Designing a minibinder for a Secundilactobacillus flavodoxin-like domain-containing protein

Target sequence: MTAKNLIAFYSWSGNTEALATAISHLTDSDVYEIKVPADTFSDDMYATSDIAKQQLANNQLPSLSGQVPDVSQYEHVFVGGPTWSGAPSTPVLRFLNAIKDSPVTLIPFYTHAGTAGGYEQAFAKAAAQSHVLKGFGTSGYGVGHAESQVKAWLNRIGID

Starting binder: MTIKERIEEIKKEIKETVEKMIENGFEDFGDGGEPSKKASPIQKFLFKKIKFLYEELEDLERLL

Structure prediction before any mutation:
């Protein structure tokens, strides 16, 4: 028996995972971690940014480890990741591409360290035919204390 | 000064700090982890400043 929602997330630093955990505590959701092969990225922020930029420039999104779940049974799919260059991370883009033929209601969530830029606009472009609700972004510095803000957001978008 | 006024003041300071981070060679900020080991002293200073500002903003927003 499948939960009402799916939470799919990629976490580089652990901050998006913390946000995904907060959402999972407040919703009826299954959780799926978007993983990439070891050594796809660096543990250094600047080196990881360079790798992601090369992936985009070469149109070579990273491979995902493991099997992407069938999203067609869920009422909503939360899709989360860090903000890279004001946009979704390349593993999140690969996940969105993998589900593009199964239109579903998507809800972005994201962490950042200064600004999220145009994250939700870029996410909606990458979501292709899927319907996208208003997302939630927070700084990685504040994510540990974000549960009340997450609850308010979920209420505003009608999820509970 | 009201809590809402202080929040707007911090948001302005965050915007200004982000602009300085860009001017000082930040192309990507990550998402709130540790600064790059290759970060310069000014980049490390700005990283600490933006962290402090976001922590203060969070504390104030919890009062609303």
């Amino acid at each position: 028996m499948t939960a009402k929602n799916l939470i799919a997330f990629y976490s580089w630093s652990g901050n998006t995972e913390a946000l995904a955990t907060a959402i999972s505590h407040l919703t009826d959701s299954d959780v799926y971690e978007i993983k990439v092969p070891a050594d796809t990225f660096s543990d250094d922020m600047y080196a990881t940014s360079d790798i992601a930029k090369q992936q985009l420039a070469n149109n070579q999104l990273p491979s995902l480890s493991g099997q992407v779940p069938d999203v067609s049974q869920y009422e909503h799919v939360f899709v989360g990741g860090p903000t890279w260059s004001g946009a979704p991370s390349t593993p999140v883009l690969r996940f969105l591409n993998a589900i593009k033929d199964s239109p579903v209601t998507l809800i972005p969530f994201y962490t950042h360290a200064g600004t999220a830029g145009g994250y939700e606009q870029a996410f909606a472009k990458a979501a292709a035919q899927s319907h996208v609700l208003k997302g939630f972004g927070t700084s990685g510095y504040g994510v540990g204390h974000a549960e009340s803000q997450v609850k308010a957001w979920l209420n505003r978008i009608g999820i509970d | 000064m009201t809590i809402k006024e202080r929040i707007e003041e911090i948001k302005k300071e965050i915007k200004e700090t982000v602009e300085k981070m860009i001017e000082n060679g930040f192309e990507d900020f990550g998402d709130g982890g540790e600064p790059s080991k290759k970060a310069s002293p000014i980049q490390k200073f700005l990283f600490k400043k933006i962290k402090f500002l976001y922590e203060e903003l969070e504390d104030l927003e919890r009062l609303l």

All structures and binding effects here are computed, not measured, and may be mistaken.

1. Binder Ile14, in the first helix, only grazes target Gly114. What does I14Y do? Prediction: The calculation strongly disfavors it and finds no reliable binding pose. The ring may be too bulky for this position. The starting design remains the running best.

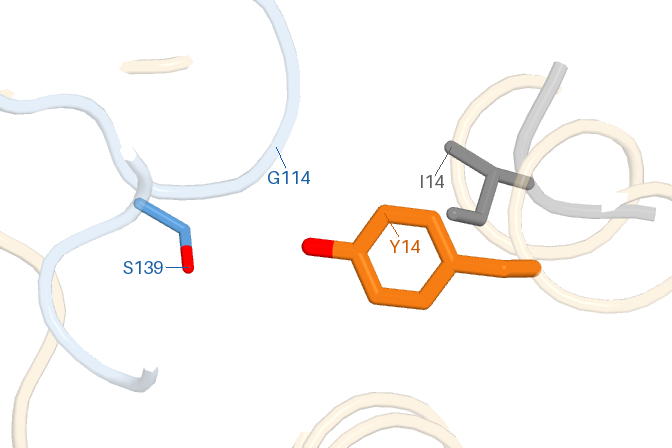
I14Y near target Gly114 and Ser139, with the old side chain gray, the new one orange and target residues blue. The close-ups each come from a single predicted structure, whose polar contacts are dashed; only those that persist from model to model count as bonds in the text.

2. Lys38, in the binder's loop, makes slight contact with target Asp44 and Tyr46. How does K38Y fare? Prediction: It is predicted to stabilize the complex and becomes the running best. Tyr38 packs against both residues, probably because a ring offers a broader, firmer surface than a flexible lysine.

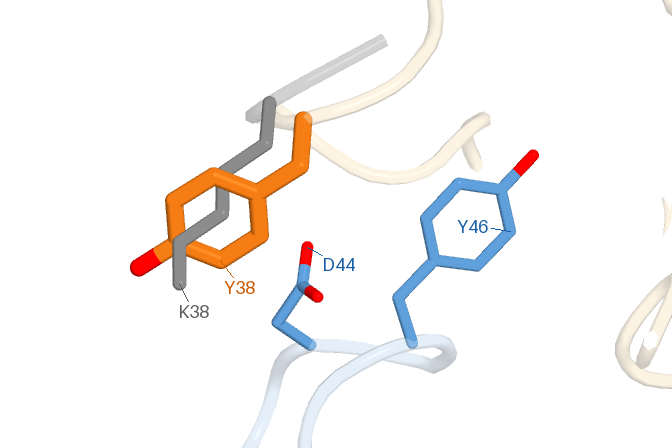
K38Y with target Asp44 and Tyr46.

3. Binder loop residue Phe26 brushes target Tyr46. What follows from F26W? Prediction: The calculation shows little preference, and the substitution is not kept. Trp26 rests on target Thr115, but binder Phe29 loses that contact and binder Asp28 loses a hydrogen bond to the backbone of target Ser85. Gain and loss may cancel.

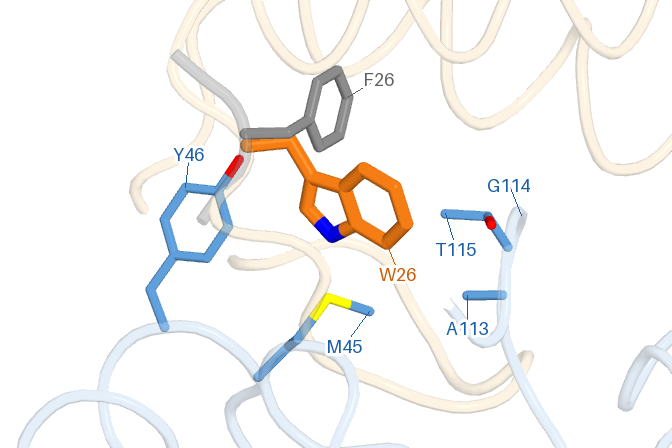
F26W with target Tyr46, Ala113 and Thr115.

4. In the binder's second helix, Ile50 lightly touches target Ala113 and Gly114. What is the effect of I50V? Prediction: It is disfavored by the calculation and dropped. Val50 grazes only Ala113, and binder Asp28 loses its hydrogen bonds to target Ser85. Those losses may outweigh new contacts with target Thr16 and Met45.

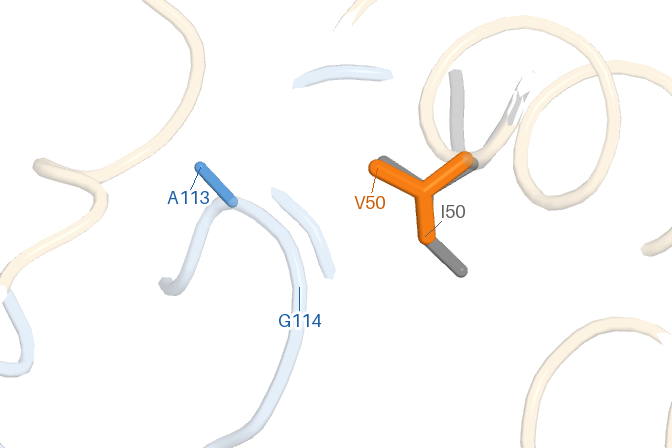
I50V with target Ala113 and Gly114.

5. Next along that helix, binder Lys51 lies against target Tyr141. How does K51E compare? Prediction: The complex is predicted to be destabilized, so lysine stays. Glu51 still packs on Tyr141, but a carboxylate may suit an aromatic ring less well than a positive side chain does. Binder Asp28 also loses its hold on target Ser49.

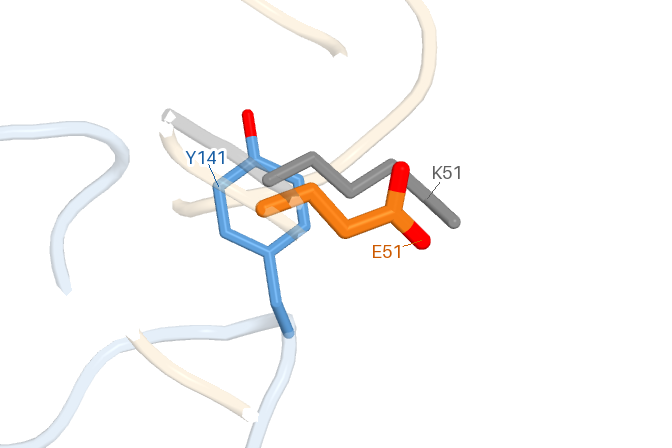
K51E with target Tyr141.

6. Binder Gly33, in the loop, barely reaches target Asn15 and Tyr141. What happens with G33D? Prediction: The calculation favors it, making this the running best. Asp33 hydrogen-bonds to Asn15, whose amide is a natural partner for a carboxylate. That plausibly offsets lost contacts with target Gly114 and Gly140.

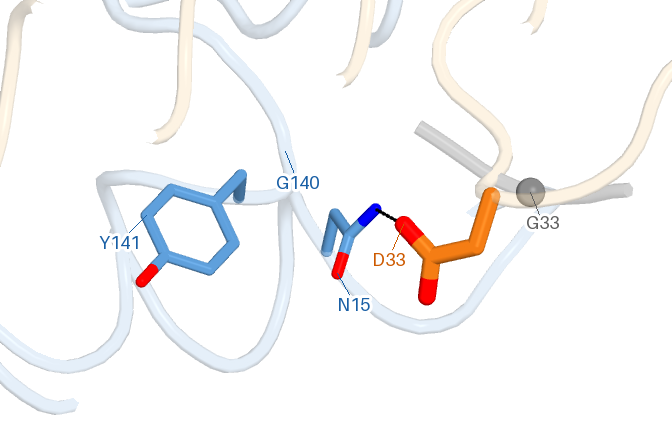
G33D with target Asn15, Gly140 and Tyr141.

7. Binder Gly30 forms a backbone hydrogen bond with target Ala113, and Asp33 bonds to target Asn15. In the binder's second helix, Glu58 and Arg62 pack on target Gly142 and His145, respectively. What do G30S, D33F, E58M and R62A do together? Prediction: They are heavily disfavored by the calculation, which yields no dependable pose, and none is kept. Crowding at position 30 is one possibility, but this round cannot separate the causes.

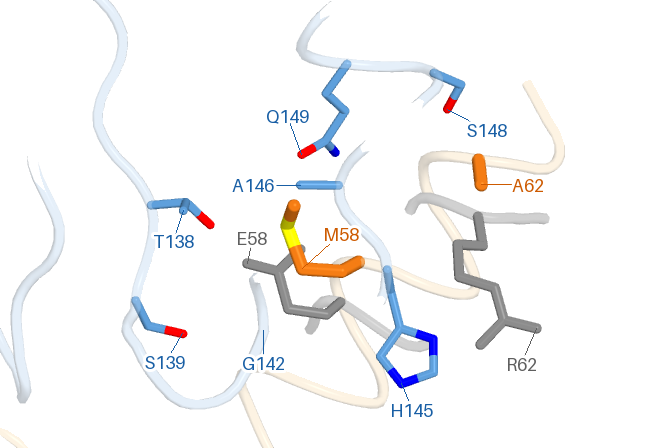
E58M and R62A with target Gly142, His145 and Gln149.

8. Binder Phe26 now packs on target Tyr46, while binder Asp28 hydrogen-bonds to target Ser49 and Ser85 and leans on Trp84. Binder Ile50 skims target Ala113 and Gly114, and binder Glu58 meets target Gly142. How does the combination F26W, D28G, I50V and E58A fare? Prediction: It is predicted to stabilize the complex, and all four enter the running best. Trp26 covers target Ala113 and Thr115, Gly28 bonds backbone to backbone with Ser85, Val50 reaches target Tyr141, and Ala58 meets target His145. Asp33 loses its bond to target Asn15. Glycine may let the loop settle closer, though no substitution can take sole credit. F26W alone was neutral and I50V alone disfavored, so context may matter.

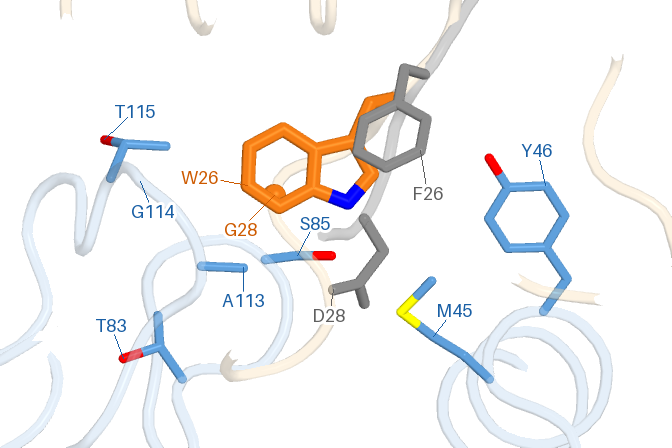
D28G and F26W with target Ser85, Ala113 and Thr115.

9. Binder Ile22, in the first helix, grazes target Thr115, and binder Glu27 forms a salt bridge with target Lys53 and a backbone bond to Ser85. Binder Phe29 nestles among target Thr48, Ser49, Ala52 and Trp84, and binder Val50 touches target Tyr141. What comes of I22L, E27Q, F29L and V50S? Prediction: No credible pose emerges, and the set is strongly disfavored by the calculation and discarded. Removing the charge at 27 and reducing nonpolar surface at 29 and 50 could each contribute.

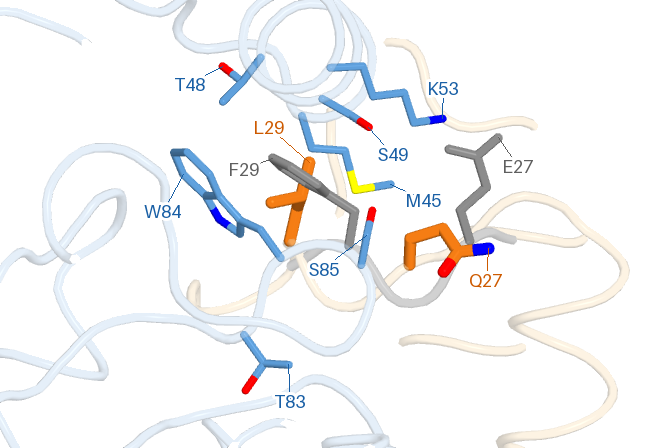
F29L and E27Q with target Thr48, Ser49, Lys53 and Trp84.

10. Binder Gly28 bonds to the backbone of target Ser85, and binder Phe29 sits beside target Trp84. Binder Tyr38 and Val50 pack on target Asp44 and Tyr141, respectively. What about G28I, F29D, Y38E and V50F? Prediction: A large destabilization is predicted, with no trustworthy pose, and the running best stands. Possible causes include burying a charge at 29, placing Glu38 near the acidic Asp44, and adding bulk at 28 and 50.

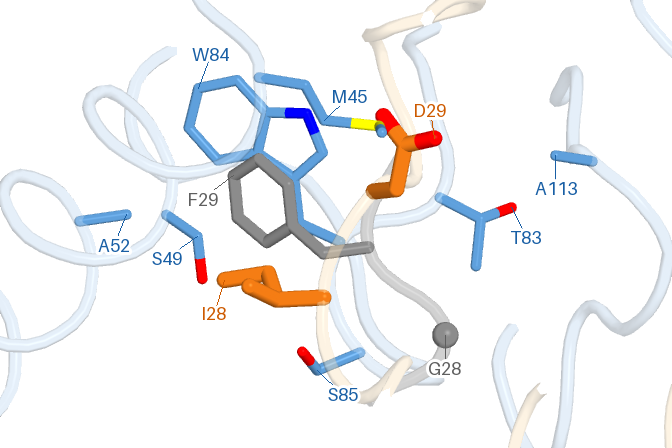
F29D and G28I, overlaid on the earlier design's pose, with target Ser49, Ala52, Trp84 and Ser85.

11. Binder Gly30 now makes backbone hydrogen bonds with target Thr83 and Ala113. What does G30V do on its own? Prediction: The calculation disfavors it sharply and cannot place the binder with confidence. Glycine stays. The loop probably runs too close to the target here to accommodate a branched side chain.

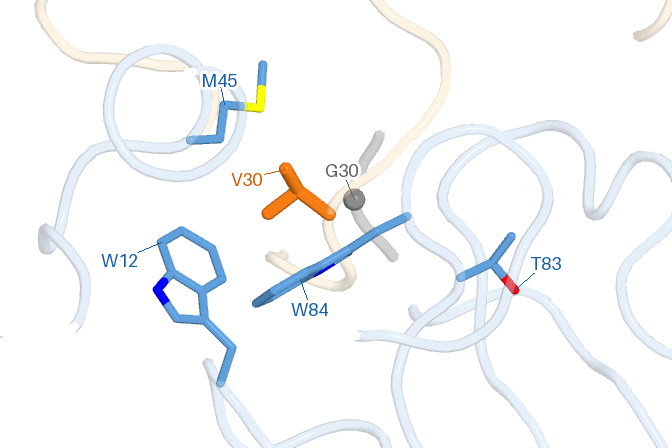
G30V with target Met45, Thr83 and Trp84.

12. Binder Gly28 and Gly30 hold the target backbone at Ser85, Thr83 and Ala113, while binder Asp33 and Val50 rest on target Trp12 and Tyr141, respectively. Where do G28D, G30D, D33G and V50I lead? Prediction: Together they are predicted to destabilize the complex greatly and are not retained. Asp28 and Ile50 keep their partners, and Gly33 makes only faint contacts. Asp30 keeps Ala113 but loses Thr83, and binder Glu27 loses its bond to Ser85. A side chain at 30 is again a suspect, although it is not isolated here.

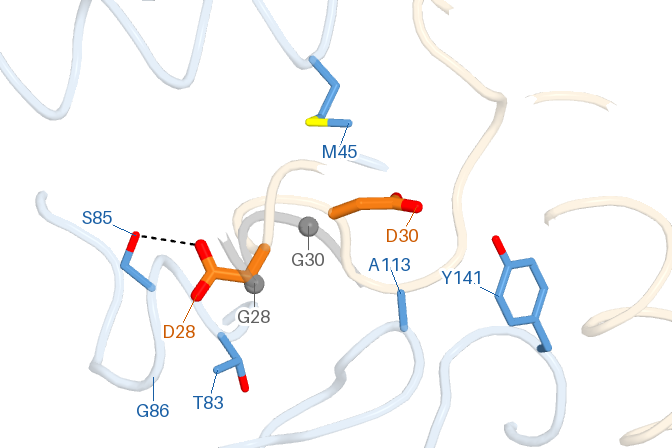
G30D and G28D with target Thr83, Ser85 and Ala113.

13. Binder Val50 packs against target Tyr141. Does V50L change anything? Prediction: Computed stability is essentially unchanged, and valine stays. Leu50 touches the same ring, suggesting that either aliphatic side chain serves in this setting.

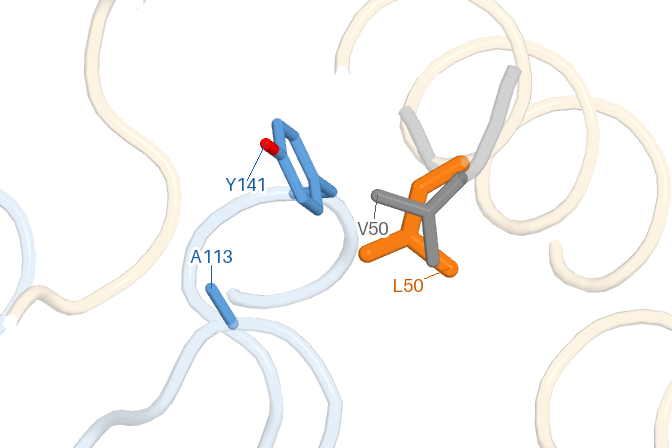
V50L with target Ala113 and Tyr141.

14. Val18, in the binder's first helix, sits on target Gly114 and Thr115. How does V18Y turn out? Prediction: It is strongly disfavored by the calculation and left behind. Tyr18 packs on target Ala113 and Gly114 and hydrogen-bonds to the latter's backbone, but leaves Thr115. Despite some gains, the binder loop loses bonds to target Ser85 and Gly140, so the larger ring may displace it.

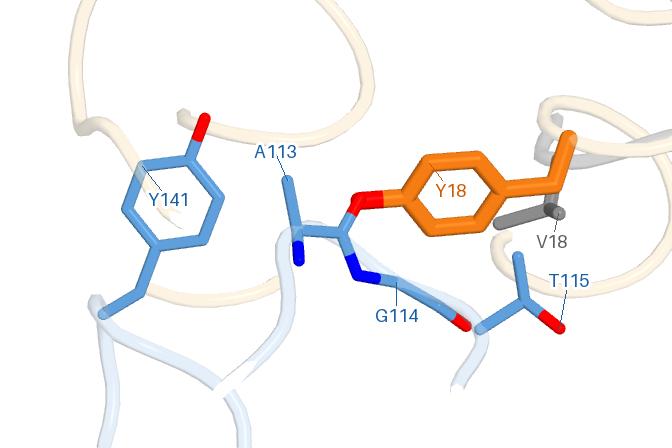
V18Y with target Ala113, Gly114 and Thr115.

15. Binder Ile22 just reaches target Thr115, and binder Asp33 lies on target Trp12. In the binder's second helix, Gln43 and Arg62 hydrogen-bond to and pack on target Tyr46 and His145, respectively. What results from I22F, D33G, Q43M and R62E? Prediction: The calculation favors the set, which becomes the running best. Phe22 packs on Thr115 and Glu62 keeps the His145 contacts, while Gly33 and Met43 hardly touch the target. Binder Trp26, Asp31 and Tyr54 gain contacts with target Gly114, Thr16 and His112, respectively. Fuller packing around Thr115 may help, but individual contributions are unresolved.

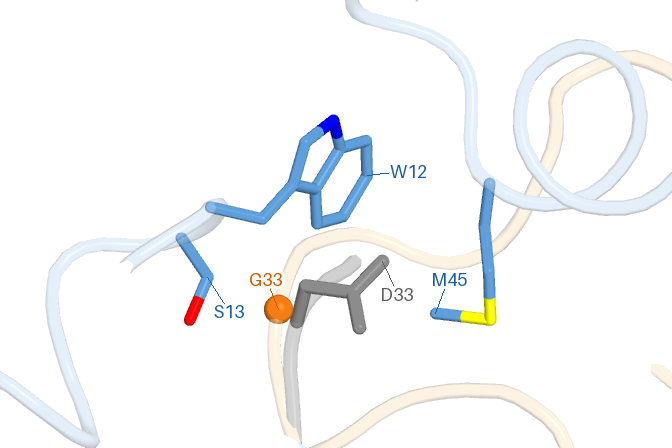
D33G with target Trp12, Ser13 and Met45.

16. Binder loop residue Asp31 hydrogen-bonds to target Ser13, Thr16 and Thr111, uses its backbone to bond with target Asn15 and Gly140, and packs on target Pro82, Thr111 and His112. What does D31E do? Prediction: It is predicted to destabilize the complex, so aspartate stays. Glu31 gains hydrogen bonds to target Ser11 and the backbone at Trp12, Ser13, Asn15 and Thr16, but loses Thr111, His112 and Gly140. The shorter aspartate seems better able to engage both sides of this pocket.

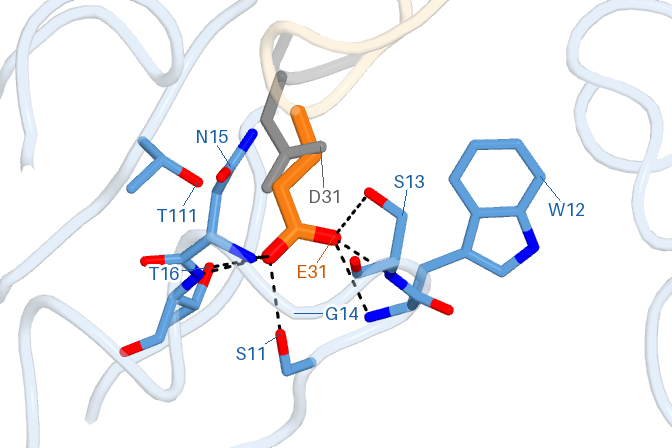
D31E with target Ser11, Ser13, Asn15, Thr16 and Thr111.

The best design overall comes from round 15 and is strongly favored by the calculation over the start. It carries I22F, F26W, D28G, K38Y, Q43M, I50V, E58A and R62E, with position 33 back to glycine.

Final binder: MTIKERIEEIKKEIKETVEKMFENGWEGFGDGGEPSKYASPIMKFLFKKVKFLYEELADLEELL

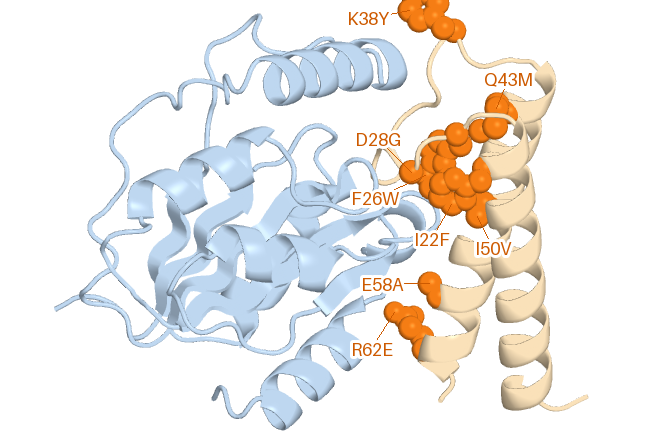
The final complex, with the target pale blue, the binder pale orange and side chains that differ from the start as orange spheres.

What does this target want from a binder? The predictions favor a close-fitting loop, with Gly30 against the backbone of target Thr83 and Ala113, and Asp31 in the polar pocket of target Ser13, Thr16 and Thr111. With evidence only from combined substitutions, they also favor Glu27 beside target Lys53, Gly28 at target Ser85, and Phe29 beside target Trp84. Binder Tyr38 suits the surface at target Asp44.

Around target Gly114 and Thr115, the favored design places a compact Val18 and the rings of Phe22 and Trp26. It surrounds target Tyr141 with valine or leucine at 50, Lys51 and Tyr54, and meets target His145 with Ala58 and Glu62, though several of these positions were never tested alone. The predictions argue against tyrosine at binder positions 14 and 18, a side chain at 30, a longer acid at 31 and glutamate at 51.